A binding site built largely from β-strands poses a particular chemical problem: a binder has to cover exposed aliphatic and aromatic side chains while accommodating the charged groups among them. Here that surface belonged to a bacterial protein containing an AsnC/Lrp transcription regulator ligand-binding domain, and the binder was a 116-residue nanobody. All structures and binding effects came from computation rather than measurement.

Target sequence: MIAFVLCKLVAGLEQKAIQQIKSVRGVKDVYLTFGGWDAVLVAESDTIDKLSGLIVREVRGIHGVQTTETLVTTNL

Starting nanobody: QLQLVESGGGLVQAGGSLRLSCTASGSAFLMGWFRQGPGKEREFVAVIVVASGKPYYVDSVKGRFTISRDNAKNTLYLQMNSLKSEDTAVYYCAAIDLEDLTVIYWGKGTRVTVSS

A model of the two together, with the target as the first chain:
Amino acid sequence: MIAFVLCKLVAGLEQKAIQQIKSVRGVKDVYLTFGGWDAVLVAESDTIDKLSGLIVREVRGIHGVQTTETLVTTNL
Amino acid sequence: QLQLVESGGGLVQAGGSLRLSCTASGSAFLMGWFRQGPGKEREFVAVIVVASGKPYYVDSVKGRFTISRDNAKNTLYLQMNSLKSEDTAVYYCAAIDLEDLTVIYWGKGTRVTVSS
Repeated sequence: MIAFVLCKLVAGLEQKAIQQIKSVRGVKDVYLTFGGWDAVLVAESDTIDKLSGLIVREVRGIHGVQTTETLVTTNL
Repeated sequence: QLQLVESGGGLVQAGGSLRLSCTASGSAFLMGWFRQGPGKEREFVAVIVVASGKPYYVDSVKGRFTISRDNAKNTLYLQMNSLKSEDTAVYYCAAIDLEDLTVIYWGKGTRVTVSS
């Protein structure tokens, strides 16, 4: 199961936050973006519960991650 | 406004192949394919990140389907091999806007019917 997660990052902490995001288990890729969002991460997990719990909570706990919004690739 | 036009759907025997095309009128961050089978909700099939060319697939199509893009033609492809009856669906091209990542554009869909 794959989801794309939009991230807003704290100015000045982007590189540190991205490195920590990349180390979260289940995060496959991180793309820098322009406009209203700073990054998109690709998350993969076996279940929706693992996807929501591990990725969103662990990612949102990272110093420098301000806001996240999940784009679901399936109807959940 | 990004417009997406799909083509290439049709009737095919199980084990056969089809190639779907989707031409986009502008730039996108992501392009991909979703499908809706009879009596089912729309589901993810495959996407490609436009800038990197990196693809992502649902597990049920890995090894059978290949997503690709011709940048010069601004056209997305889905090569579908080893088709099964469960692949019967309307296939929709989708794109995420490059400047506002919360905006999703959808094509009208192209029907794929896999006969046993």

Numbering ran sequentially along each chain, without an antibody scheme, and residues below belong to the binder unless assigned to the target. In the starting model, L30 and V47 lay against target F4, F29 against target Y31, T33 and V40, and L101 against target L6, T33 and W37. Y56 covered target I2, F4, D29 and V42, while K54 and K62 formed salt bridges with target D29 and E44, respectively. Each variant was built from, and compared with, the best design so far, termed the working design.

## Variant 1: V47E, Y56I, L98F

In terms of predicted binding, V47E, Y56I and L98F were a large step backward. The variant could not be placed reliably on the target. V47E put a carboxylate where valine had met target F4, and Y56I removed a ring along with its hydrogen bonds to target D29 and Y31. Either could have been costly, whereas L98 had only grazed target F34.

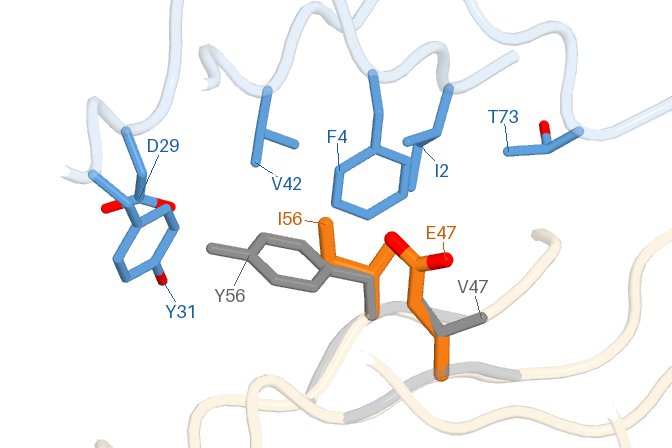
Y56I and V47E laid onto the earlier pose near target F4, D29 and Y31, with old side chains gray, new ones orange and target residues blue. The close-ups each come from a single predicted structure, whose polar contacts are dashed; the discussion ignores those that don't recur across predictions.

## Variant 2: F29Y, L30G, L98F

F29Y, L30G and L98F left the modelled hold on the target looser. No dependable complex emerged. F29Y added a hydroxyl to a ring lying against target Y31, T33 and V40, where it may have lacked a partner. Glycine removed the side chain touching target F4 and may also have made the loop more flexible.

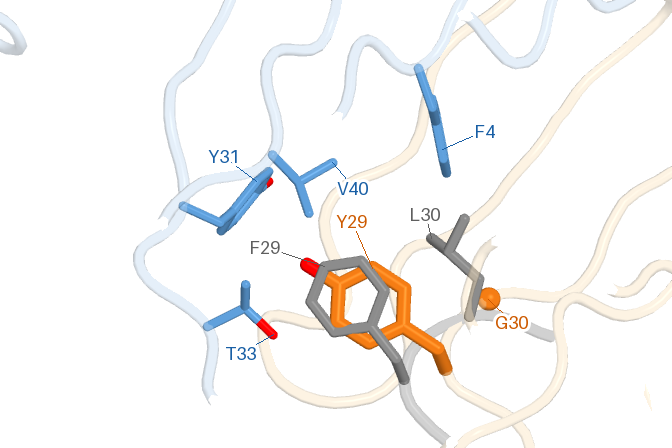
F29Y and L30G beside target F4, Y31, T33 and V40.

## Variant 3: V49L, S52R, Y56F

With V49L, S52R and Y56F, computed affinity worsened. The binding geometry was uncertain, but phenylalanine necessarily lacked the hydroxyl available to Y56 for hydrogen bonding with target D29 and Y31. Leucine and arginine also added bulk near target Y31, so crowding was another possible cause.

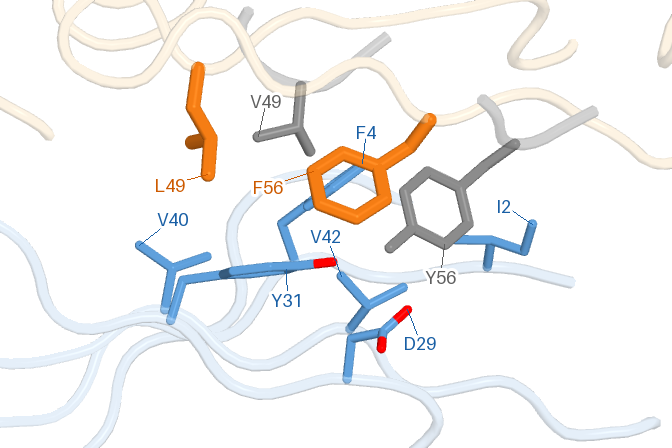
Y56F and V49L with target F4, D29, Y31 and V42.

## Variant 4: Y56N, L98D, E99F

The form carrying Y56N, L98D and E99F was predicted to grip far less tightly. It yielded no credible arrangement. Asparagine was probably too small and polar to replace tyrosine over target I2, F4 and V42, although the other mutations, which altered charges near the target loop around F34, may have contributed.

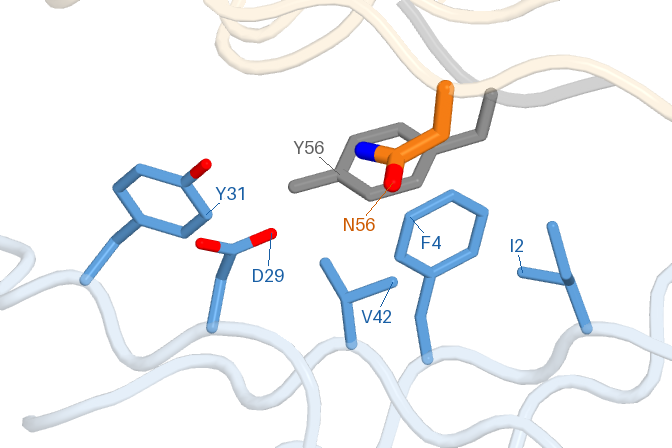
Y56N among target I2, F4, D29, Y31 and V42.

## Variant 5: L30A, V47I, Y56W

According to the model, L30A, V47I and Y56W together probably boosted affinity, and this variant became the working design. W56 rested on target I2, K28 and V42, giving up tyrosine's hydrogen bonds. A30 scarcely reached target F4, but I47 kept that contact and F29 and V49 joined it. R42 gained a hydrogen bond to the backbone of target L76, and D59 no longer sat near the like charge of target E44. Better nonpolar packing plausibly outweighed the lost bonds, though no single mutation could be credited.

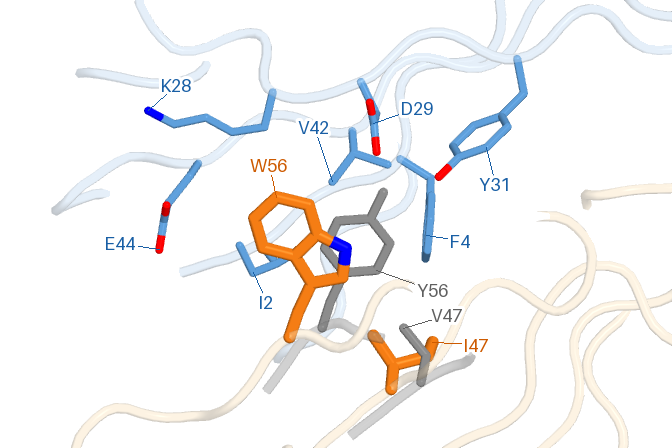
Y56W and V47I with target I2, F4, K28 and V42.

## Variant 6: F29L, S52V, T102K

F29L, S52V and T102K marked a major setback for predicted binding. No trustworthy pose was found. In the working design, F29 had spanned target F4, Y31 and V40, and S52 had hydrogen-bonded to target Y31. Leucine offered less surface and valine no hydroxyl, while lysine brought charge close to target L6, W37 and L71; any of these might have mattered.

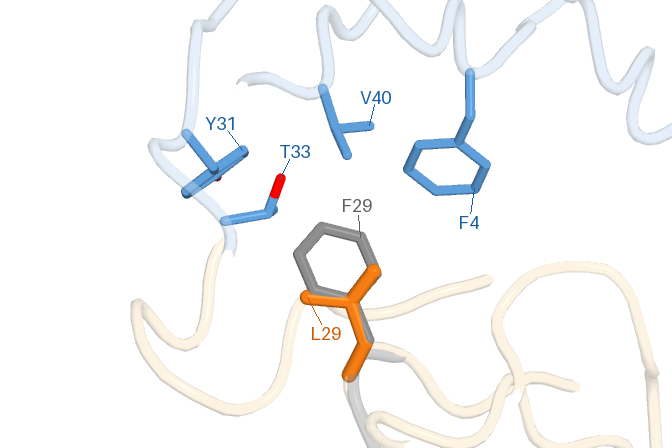
F29L superimposed on the earlier pose, beside target F4, Y31 and V40.

## Variant 7: W56Q, I96L, E99K

W56Q, I96L and E99K loosened the computed hold. Q56 still touched target I2 and hydrogen-bonded to target K28, but no longer reached target V42. L96 preserved the contact with target F4, and K99 remained peripheral. Elsewhere, F44 gained target T74 and L101 lost target T33. The new hydrogen bond apparently did not compensate for the combined changes, including loss of the broad indole surface.

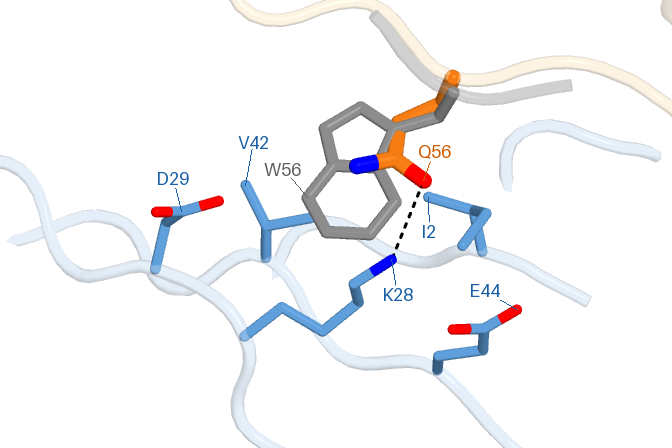
W56Q with target I2, K28 and V42.

## Variant 8: V49Y, K54H, I96M

After V49Y, K54H and I96M, predicted affinity fell sharply. The complex was too uncertain to assign contacts. Tyrosine may have been too large for the place of V49 against target F4 and Y31, and histidine, mostly neutral, was unlikely to sustain the salt bridge to target D29. Methionine also replaced a branched contact with target F4 by a more flexible chain.

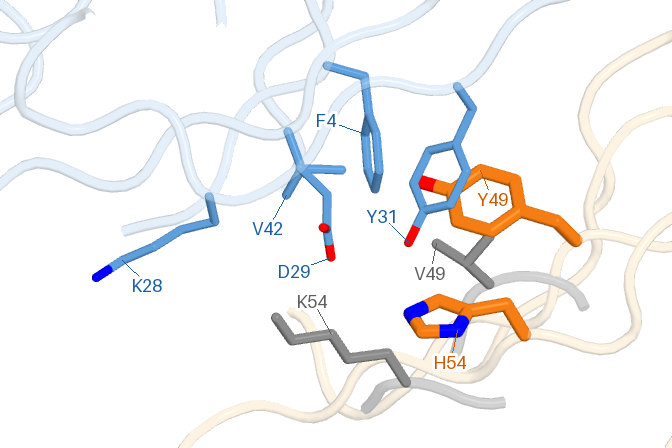
V49Y and K54H near target F4, D29 and Y31.

## Variant 9: F29A, V49F, T102K

The F29A, V49F and T102K form was expected to grip much more weakly. It adopted no convincing orientation. Alanine removed the ring that had met target F4, Y31 and V40, and a new ring at position 49 was apparently no substitute. T102K again accompanied a mutation of F29, leaving its own effect unresolved.

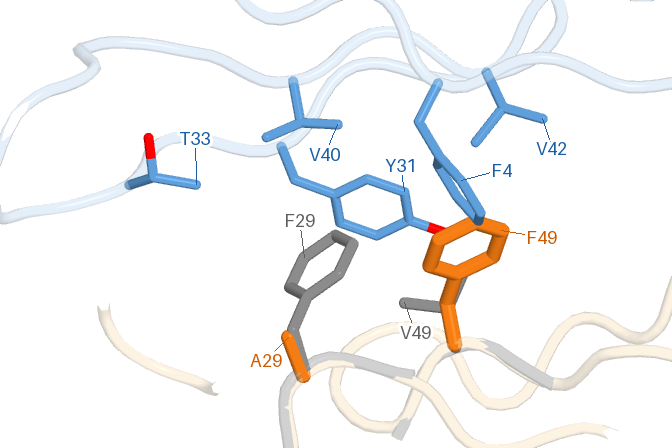
V49F and F29A laid onto the earlier pose, with target F4, Y31 and V40.

## Variant 10: M31Q, A51I, V103K

The model indicated that M31Q, A51I and V103K probably raised affinity, and all were carried forward. Alanine at position 51 had made no lasting contact, whereas isoleucine reached target Y31, offering a nonpolar surface suited to an aromatic ring. Positions 31 and 103 of the binder stayed off the interface, and R42 lost its hydrogen bond to target L76. The I51 contact was the simplest explanation, although indirect effects of the other mutations remained possible.

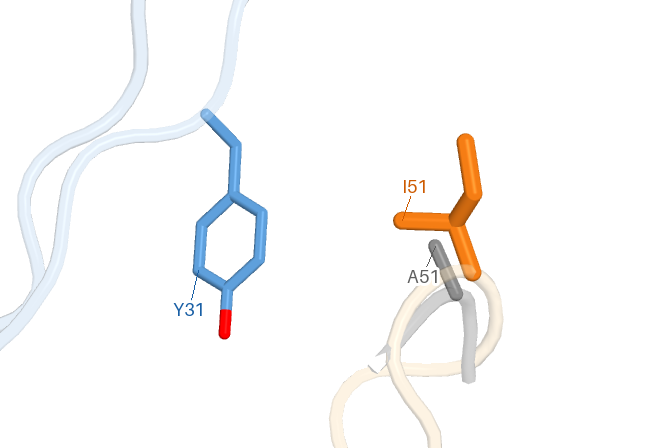
A51I beside target Y31.

## Variant 11: A30L, I47V, W56Y

For modelled binding, A30L, I47V and W56Y were a long step backward. These mutations reversed those of variant 5. Y56 recovered its hydrogen bonds to target D29 and Y31, and both L30 and V47 lay against target F4. However, F29 and I96 lost target F4, I51 lost target Y31, and D59 again approached target E44. The A30, I47 and W56 combination thus seemed to help seat neighbouring side chains as well.

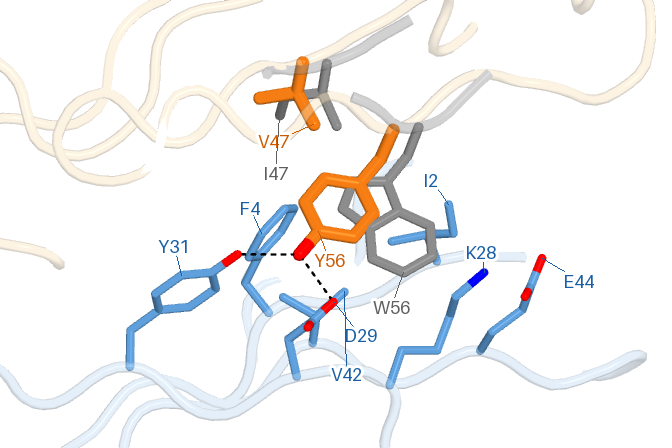
W56Y and I47V with target I2, F4, D29, Y31 and V42.

## Variant 12: I47V, V49L, T102S

I47V, V49L and T102S left the predicted hold far looser. Although each was conservative, no reliable pose remained. I47 and V49 had both met target F4, so shortening one while lengthening the other may have spoiled the fit around that ring. T102 had only brushed target L6, W37 and E69.

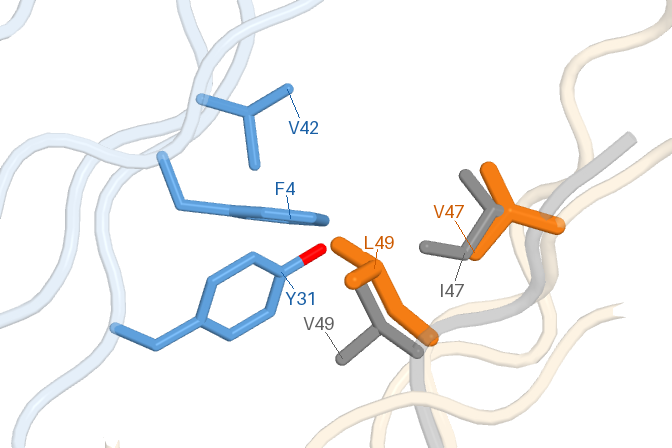
V49L and I47V around target F4, Y31 and V42.

## Variant 13: W56S, L101I

With W56S and L101I, computed affinity worsened greatly. Serine retained target I2 but relinquished target K28 and V42. I101 kept target L6 and exchanged target T33 and W37 for V40. R42 regained its hydrogen bond to the backbone of target L76, which was seemingly too little to offset the altered packing at both sites.

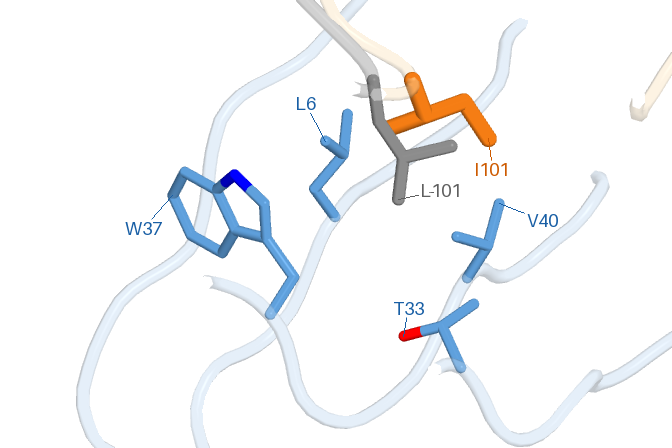
L101I among target L6, T33, W37 and V40.

## Variant 14: S52P, L101I, I104T

The binder bearing S52P, L101I and I104T gripped far less tightly in the model. Proline still touched target Y31 but lacked serine's hydrogen bond, and I51 lost its contact with the same residue. I101 no longer met target T33, while the smaller, more polar T104 only skimmed target L76. Several modest losses may therefore have accumulated.

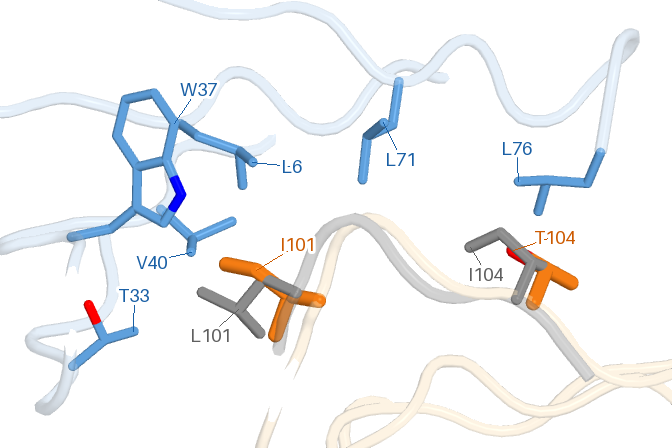
L101I and I104T with target L6, T33, W37 and L76.

## Variant 15: F29V, S52L

By the model's estimate, F29V and S52L probably lowered affinity substantially. The binder's position could not be established. As in variant 6, the ring against target F4, Y31 and V40 was removed together with the hydroxyl beside target Y31, so their contributions could not be separated.

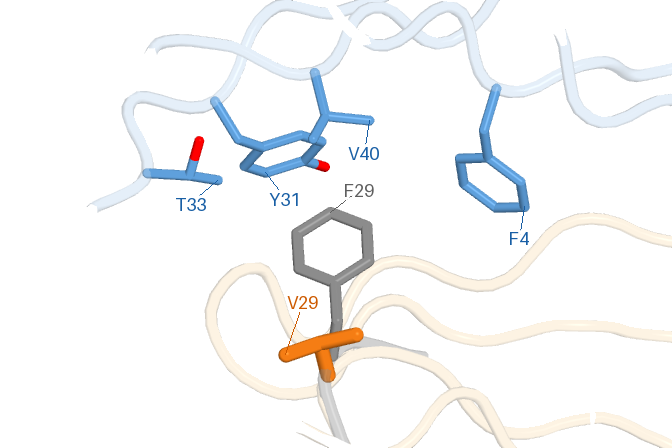
F29V overlaid on the earlier pose, near target F4, Y31 and V40.

## Variant 16: A28V, D100E

In terms of predicted binding, A28V and D100E were an improvement over the working design, and both were retained. Neither position touched the target consistently before or after mutation, so the contacts did not explain the gain. An influence on the adjacent F29 and L101 was conceivable but untested.

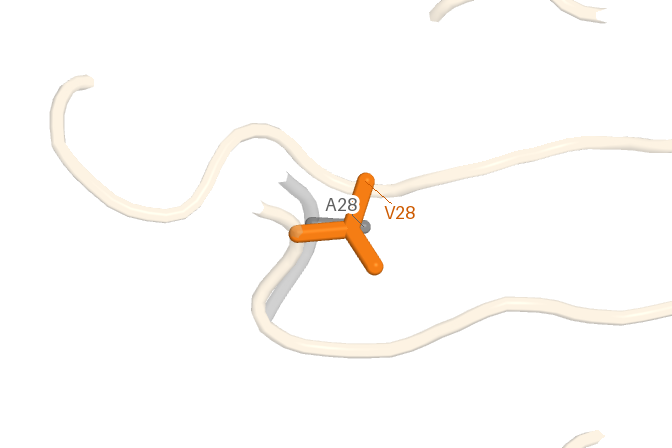
A28V, with no target residue close enough to be drawn.

## Requirements of the site

Variant 16 was the best design overall, combining A28V, L30A, M31Q, V47I, A51I, Y56W, D100E and V103K. Its predicted binding was far better than that of the starting nanobody, although its interface was modelled with only moderate confidence.

Final sequence: QLQLVESGGGLVQAGGSLRLSCTASGSVFAQGWFRQGPGKEREFVAIIVVISGKPWYVDSVKGRFTISRDNAKNTLYLQMNSLKSEDTAVYYCAAIDLEELTKIYWGKGTRVTVSS

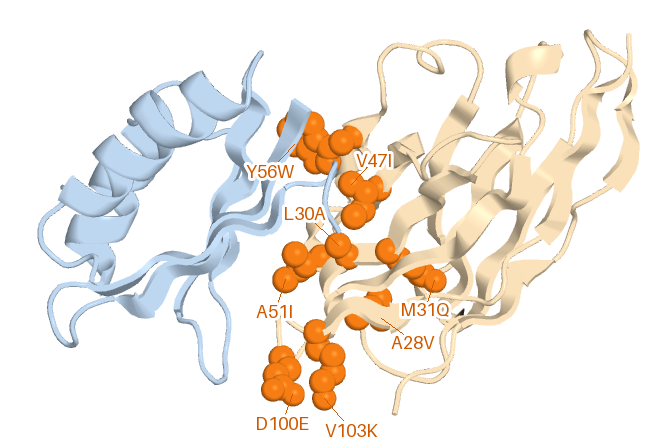
The final complex, with the target pale blue, the binder pale orange and side chains differing from the start as orange spheres.

The predictions favored close nonpolar packing around target F4 and Y31: phenylalanine at binder position 29, a small alanine at 30, and β-branched side chains at I47, V49, I51 and I96. They favored tryptophan at 56 over target I2, K28 and V42, and leucine at 101 against target L6, T33 and W37. Binder F34, F44, I104 and W106 covered the target's T73 and L76, while S52 supplied a hydrogen bond to target Y31 and K54 a salt bridge to target D29.

Because mutations were always made in groups, these preferences remained inferences. Within that limit, the predictions argued against replacing F29, S52 or L101, enlarging V49, placing charge against target F4, or trading the indole at position 56 for a smaller side chain, even one that offered hydrogen bonds.